Q: The target is a C_GCAxxG_C_C family protein from Rhodospirillales, with this sequence: MSERIETAIEIFGPENCNCSQAVAVAFGEDVGMEKPMAMDVARGFGGGIGRFGLTCGAVTGALMILGLKVSKDEPDEKKAKAKAYEMAGEFRTKFEARHGTMECKSLVGIDLSTEEGKKLNDEKKITRTLCPDFVRTAAEILDDMV

The starting design is an 87-residue minibinder: GHPRSAAQERRIARALAIIRELLEEDDPDVDPRVLIRLLRGLIRRAERAGASSELIRELQAQLVRAEEVAERRRRRSSSGRRRRRRQ

Predicted structure:
């Protein structure tokens, strides 16, 4: 299916959005998060958390969506936390099965936190060309879970 | 083919073009083992999408090239020679 999957890809490409914003916007309405809020909450997670090459933005955006889904379904905070961790683990297992890691710098092969990595990325459009595949994977996993 | 399949094939082809350039230039700031992983993933996605045999063969050729680059760097790093470090 998935109108939401293609929406995430489309948002990432032409709208100058990062991976986390793309995933959060594409799935946000189904979990009660309007587009302005999704754009705002996810803004800092691009480039593996502010360009530091840590956790991939497509992953962090997906985890935001999963947390909101759990909040809609489970009013007890202890049960909600347990369920959110369970769903995060399921997401991680599926994402790593396809890509081997959730770490941005390991996914794209450059370190965006260095001047050299940033310059190479700007010149070659590495993240813009390679990261749609990670956005698609995250959206495909979410489409099954939300 | 199907419109979504054609769009996906075009995205895979763009990724291939960038990876090919990175391998050709052998930039020391790019880890060739990551490129191997990327190429394996793209091959799987291309097969799932029903991409042309030509695209799949090009991806496979670049995978072989990436493996060669990774092997060459492993041999150079064990020797420590500075004349082999270049942009």
């Amino acid at each position: 299916m998935s109108e939401r999957i293609e929406t995430a890809i489309e948002i990432f490409g032409p709208e100058n959005c990062n991976c986390s914003q793309a995933v959060a916007v594409a799935f946000g309405e189904d979990v009660g998060m309007e587009k302005p809020m999704a754009m705002d909450v996810a803004r800092g997670f691009g480039g593996g958390i502010g360009r530091f090459g840590l956790t991939c933005g497509a992953v962090t955006g997906a985890l935001m969506i999963l947390g909101l889904k759990v909040s809609k379904d489970e009013p007890d905070e202890k049960k909600a936390k347990a369920k959110a961790y369970e769903m995060a683990g399921e997401f991680r297992t599926k994402f790593e099965a396809r890509h081997g890691t959730m770490e941005c710098k390991s996914l794209v092969g450059i370190d965006l936190s260095t001047e050299e990595g940033k310059k190479l990325n700007d010149e070659k459009k590495i993240t813009r060309t390679l990261c749609p595949d990670f956005v698609r994977t995250a959206a495909e996993i979410l489409d099954d879970m939300v | 083919g199907h419109p979504r399949s054609a769009a996906q094939e075009r995205r895979i082809a763009r990724a291939l073009a960038i990876i090919r350039e990175l391998l050709e230039e052998d930039d020391p700031d790019v880890d060739p083992r990551v490129l191997i992983r990327l190429l394996r993933g793209l091959i799987r996605r291309a097969e799932r999408a029903g991409a042309s045999s030509e695209l799949i063969r090009e991806l496979q050729a670049q995978l072989v090239r990436a493996e060669e680059v990774a092997e060459r760097r492993r041999r150079r790093s064990s020797s420590g020679r500075r004349r082999r470090r270049r942009q």

A: All the structures and binding effects discussed here are predicted by computer, not measured in a laboratory.

Q: What does A15Y do in the binder's first helix?

A: It is predicted to weaken binding, so the starting design remains the baseline. Ala15 only grazes the target's Thr129 and Leu130, and with tyrosine the binder can't be placed reliably. There may be too little room for a ring.

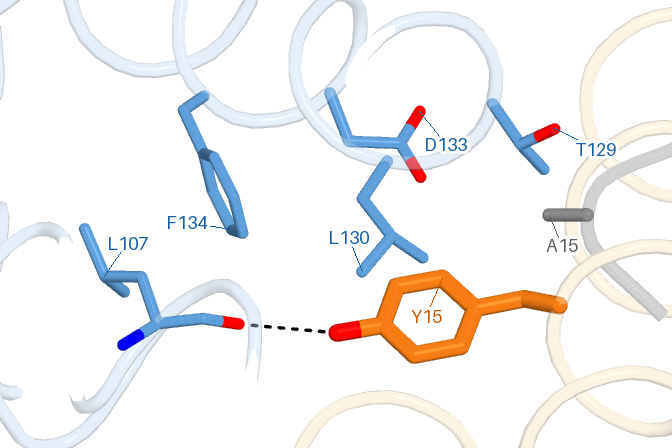
A15Y, with the old side chain in gray, the new one in orange, and target residues including Thr129 and Leu130 in blue. The close-ups each come from a single predicted structure, whose polar contacts are dashed; the text goes by what most predictions agree on, which may be fewer bonds.

Q: And L22I, further along that helix?

A: This candidate scores below the baseline. Leu22 rests against the target's Ile126, whereas the isoleucine version has no dependable bound structure. Both side chains are hydrophobic and equal in size, so branching closer to the backbone may be the difficulty.

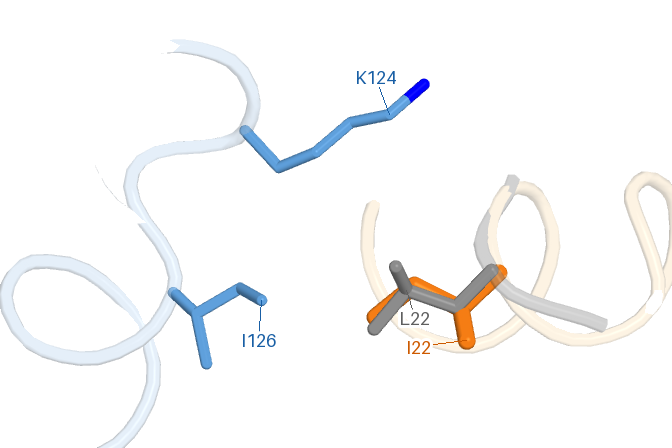
L22I beside the target's Lys124 and Ile126.

Q: How does R37Y fare in the second helix?

A: It is expected to hurt. Arg37 hydrogen-bonds to the backbone of the target's Ser106. Tyrosine leaves the binding arrangement uncertain, perhaps because its rigid ring can't position a hydrogen-bond donor as flexible arginine does.

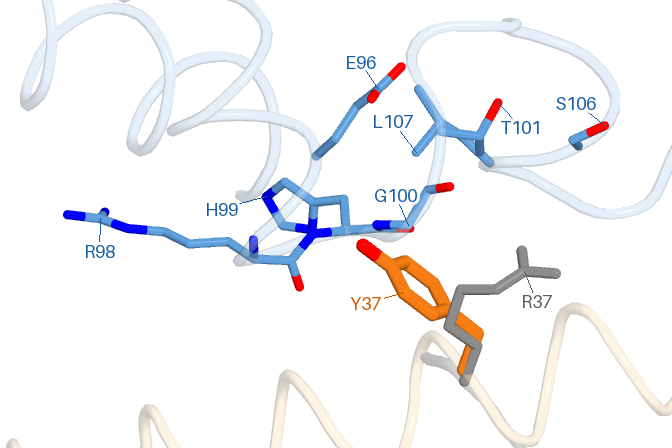
R37Y overlaid on the baseline pose, near target residues including His99, Gly100 and Ser106.

Q: What about R45H, also in the second helix?

A: The candidate is predicted to bind more weakly. Arg45 forms salt bridges with the target's Asp133 and Glu140, hydrogen-bonds to Thr137 and lies against Asp133 and Arg136, despite the positive charges of Arg136 and nearby Arg98. Histidine gives no trustworthy complex. Shorter and mostly neutral, it probably can't maintain that network.

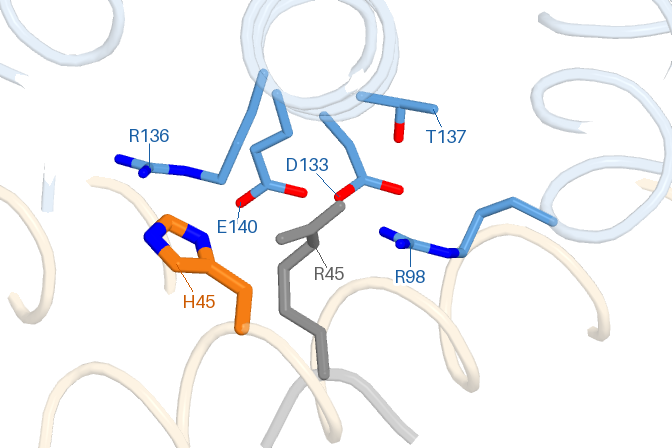
R45H with the target's Arg98, Asp133, Arg136, Thr137 and Glu140.

Q: Back in the first helix, what is the effect of I19Y?

A: This swap is expected to hurt. Ile19 nestles against the target's Leu130, but with tyrosine it is unclear how the binder sits. A larger ring with a polar tip may fit this hydrophobic contact poorly.

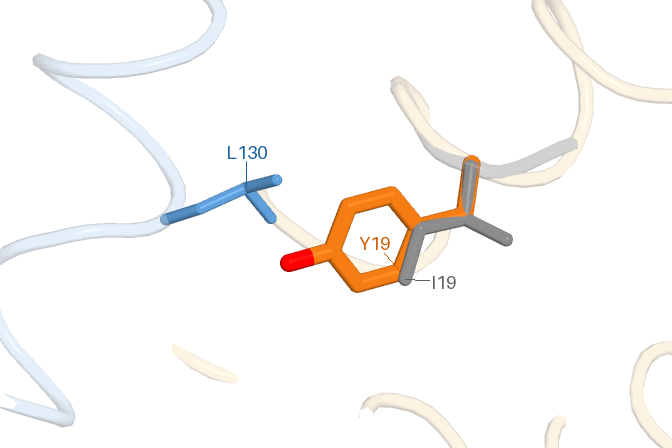
I19Y overlaid on the baseline pose, beside the target's Leu130.

Q: What happens with D29K, in the loop between those helices?

A: It is predicted to strengthen binding and becomes the baseline. Asp29 brushes the target's Gly109, Ile110 and Glu116, while Lys29 brushes only Glu116. Replacing a negative charge with a positive one near that glutamate plausibly helps, though no salt bridge appears. Elsewhere, the binder's Leu22 shifts from the target's Ile126 to Lys124, and its Arg45 trades packing against the target's Asp133 for a hydrogen bond to that residue's backbone.

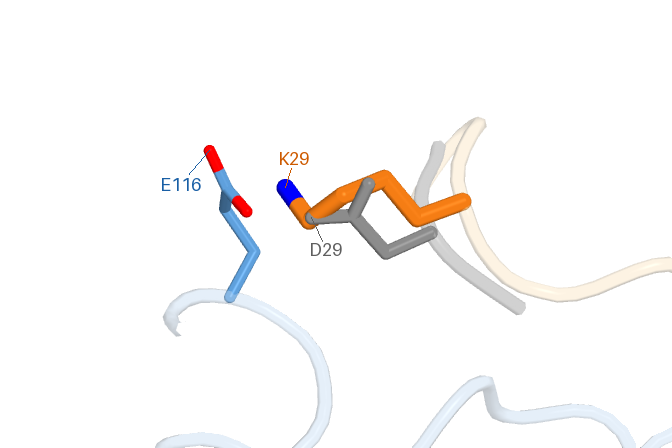
D29K next to the target's Glu116.

Q: With Lys29 in place, how does R45K compare?

A: It scores far below the baseline, and its placement on the target is unclear. Lysine keeps the charge but lacks arginine's broad, forked tip, which is probably needed to engage the target's Asp133, Thr137 and Glu140 together.

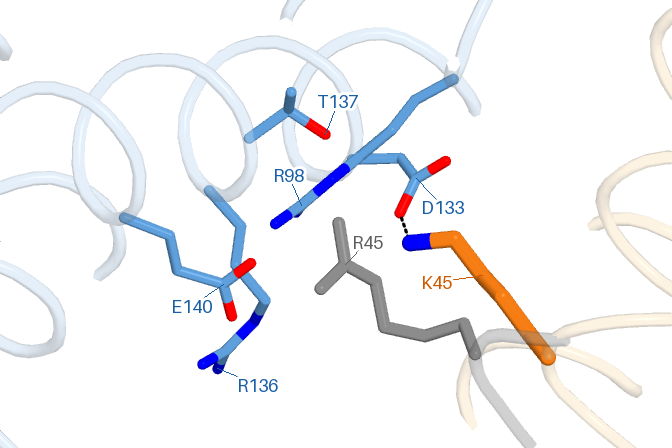
R45K among target residues including Asp133, Thr137 and Glu140.

Q: And R45Y at the same position?

A: That swap is expected to hurt greatly, and no convincing binding mode emerges. Tyrosine can hydrogen-bond, but as a neutral residue it can't replace arginine's salt bridges to the target's Asp133 and Glu140, a likely reason for the loss.

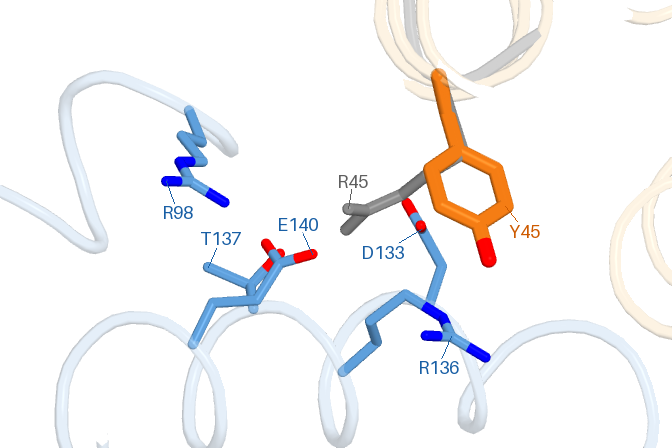
R45Y overlaid on the baseline pose, near target residues including Asp133 and Glu140.

Q: What does R37T do?

A: This candidate is predicted to bind much more weakly, with its contacts unresolved. Threonine is probably too short to reach the backbone of the target's Ser106 as Arg37 does, and it is also less suited to a helix.

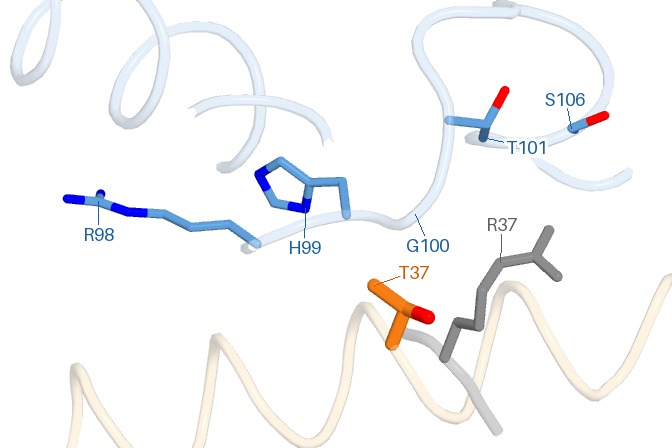
R37T with the target's Arg98, His99, Gly100, Thr101 and Ser106.

Q: How about L38W in the second helix?

A: It is predicted to weaken binding sharply. Leu38 sits against the target's Phe134, but with tryptophan the binder has no reliable position. The double ring may be too bulky for this hydrophobic patch.

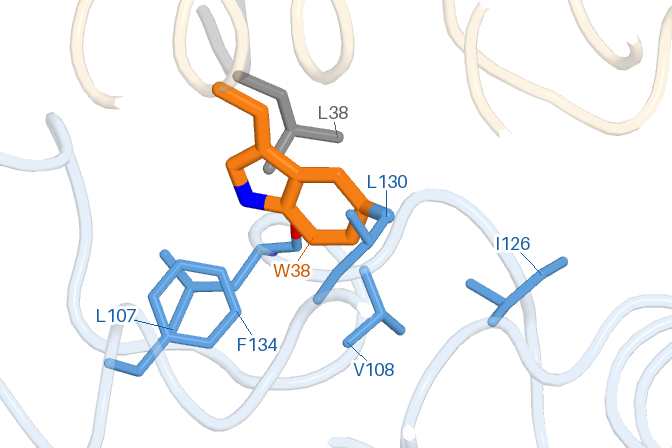
L38W facing target residues including Leu130 and Phe134.

Q: And L35F, one turn earlier?

A: It is expected to help, and joins D29K in the baseline. Leu35 has no consistent contact with the target, while Phe35 just reaches the target's Val108. The binder's Gln8 also gains a hydrogen bond to the target's Arg136, and its Leu22 again meets the target's Ile126. With so light a contact from the ring, the benefit may be partly indirect.

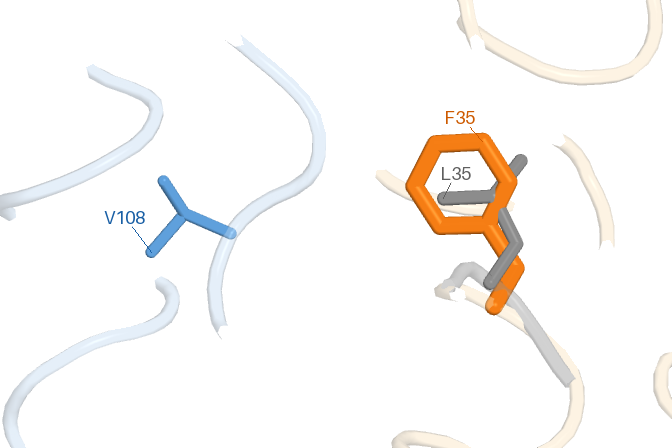
L35F beside the target's Val108.

Q: What comes of R11F in the first helix?

A: The candidate scores far below the baseline. Arg11 lies against the target's Ile9, close to the like-charged Arg136, whereas Phe11 settles on the target's Pro132 and Asp133. The binder's Gln8 and Leu22 lose their respective hydrogen bond to the target's Arg136 and packing with Lys124, although its Arg37 gains a bond to the backbone of the target's His99. Those losses, with the Ile9 contact, may outweigh any relief from repulsion.

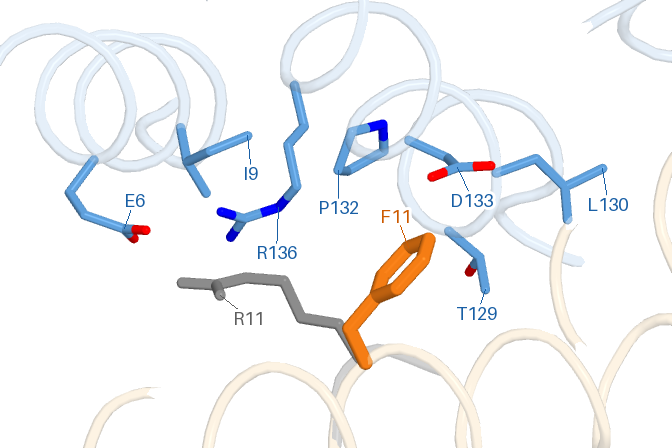
R11F amid target residues including Ile9, Pro132, Asp133 and Arg136.

Q: How does A15Q turn out?

A: It is predicted to weaken binding greatly. Alanine's light contact with the target's Thr129 and Leu130 gives way to an ill-defined complex. Since flexible glutamine and aromatic tyrosine both lose out, this position seems to need a small side chain.

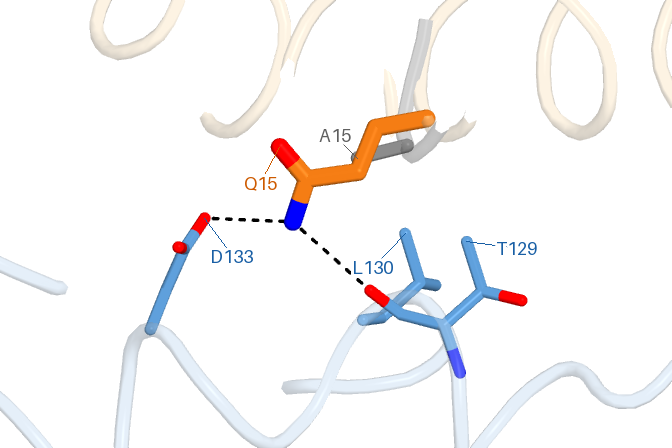
A15Q near the target's Thr129, Leu130 and Asp133.

Q: What does R45H do now that the baseline carries D29K/L35F?

A: It scores far below this baseline, again without a dependable bound structure. The two retained swaps apparently can't compensate for losing arginine's bonds to the target's Asp133, Thr137 and Glu140.

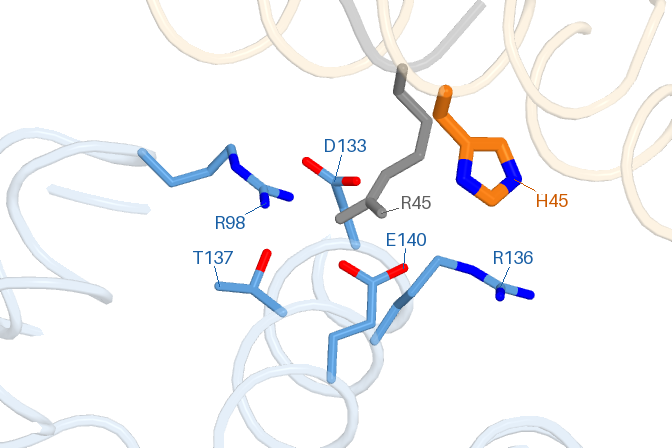
R45H surrounded by target residues including Asp133, Thr137 and Glu140.

Q: What about R14V in the first helix?

A: It is expected to hurt. Arginine and valine both only skim the target's Thr129, though the binder's Leu22 loses its contact with the target's Lys124. Valine's lower preference for helices may contribute.

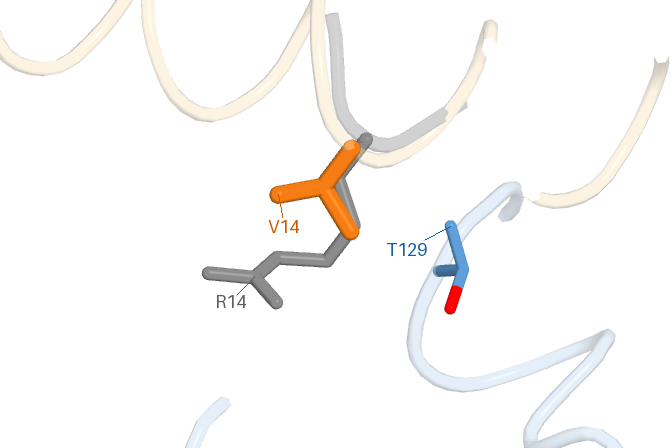
R14V beside the target's Thr129.

Q: And R14Y?

A: This candidate is also predicted to bind more weakly. Tyrosine keeps the same marginal contact with the target's Thr129, and the binder's Arg45 even gains packing against the target's Asp133, so the contacts don't explain the result. Both swaps at position 14 remove a charged, helix-friendly residue, which may matter.

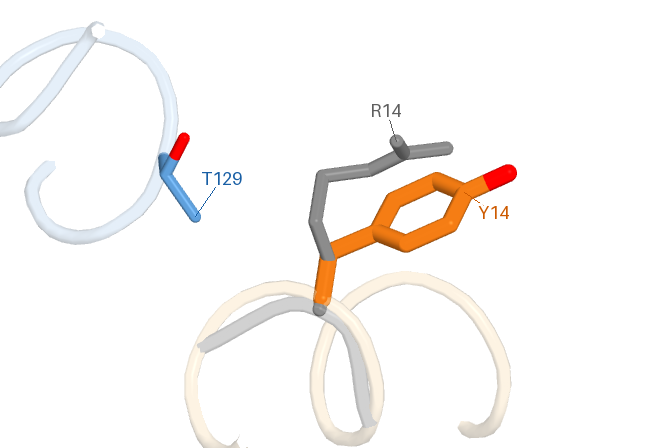
R14Y with the target's Thr129.

Q: How does I18L compare, one turn further along?

A: It is predicted to bind more tightly, and the swap enters the baseline. Ile18 presses on the target's Thr129 alone, while Leu18 reaches Ile126 and Leu130 as well. Branching further from the backbone seems to fit this largely hydrophobic surface better. The binder's Asp31 also recovers a backbone hydrogen bond to the target's Gly109, seen in the starting design, and its Leu38 picks up the target's Leu130. The contact from the binder's Leu22 to the target's Lys124 is lost.

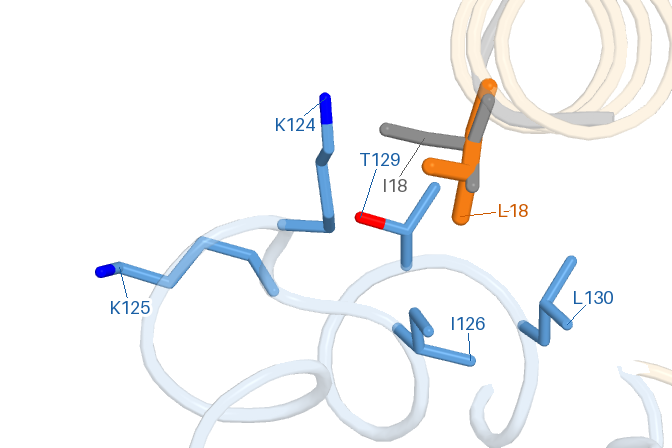
I18L facing target residues including Ile126, Thr129 and Leu130.

Q: What does L38F do in the second helix?

A: It is predicted to strengthen binding and is carried forward. Phe38 keeps leucine's contacts with the target's Leu130 and Phe134 and adds Asp133. A single ring may fill space that tryptophan overfills, although tryptophan is judged on an earlier baseline. The binder's Asp31 and Arg37 gain packing against the target's Gly109 and Gly100, respectively, while its Val34 loses the target's Val108.

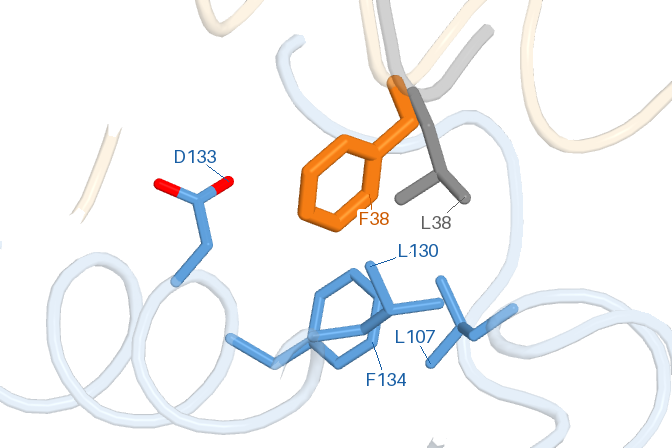
L38F with the target's Leu107, Leu130, Asp133 and Phe134.

Q: Which design is best overall?

A: The one carrying I18L/D29K/L35F/L38F scores far above the starting design, and its interface is predicted with confidence. Its sequence is: GHPRSAAQERRIARALALIRELLEEDDPKVDPRVFIRFLRGLIRRAERAGASSELIRELQAQLVRAEEVAERRRRRSSSGRRRRRRQ

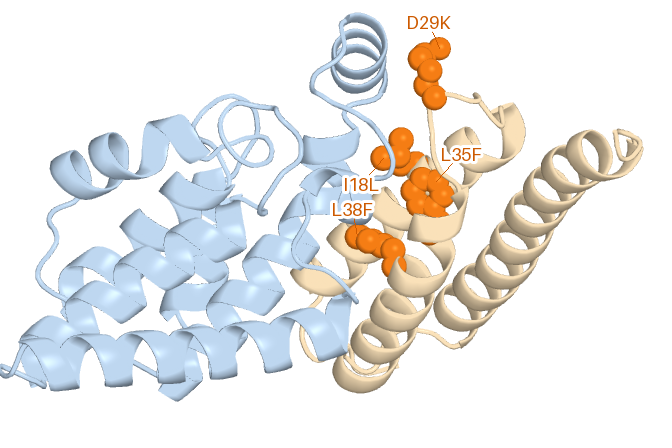
The whole final complex, with the target in pale blue, the binder in pale orange and the side chains that differ from the start as orange spheres.

Q: What does this target want from a binder?

A: The predictions favor closely fitted hydrophobic side chains over the target's Ile126, Thr129, Leu130 and Phe134, supplied by the binder's Leu18, Ile19, Leu22 and Phe38. Shape matters, with leucine preferred to isoleucine at both 18 and 22. At the edges, small Ala15 and aromatic Phe35 are favored.

Around that core, they favor arginine at binder position 45 to engage the target's Asp133, Thr137 and Glu140, at 11 to meet its Glu6 and Ile9, and at 37 to lie along its His99 and Gly100. The binder's Lys29 suits the area around the target's Glu116 and Leu120. The binder's Glu21 and Glu25 form salt bridges with the target's Lys124, and its Asp31 pairs backbone to backbone with the target's Gly109, though no swap tests those three.

The predictions disfavor larger residues at binder position 15, tyrosine at 19, tryptophan at 38 and every replacement tried for the arginines at 11, 14, 37 and 45, even lysine at 45, which keeps the charge.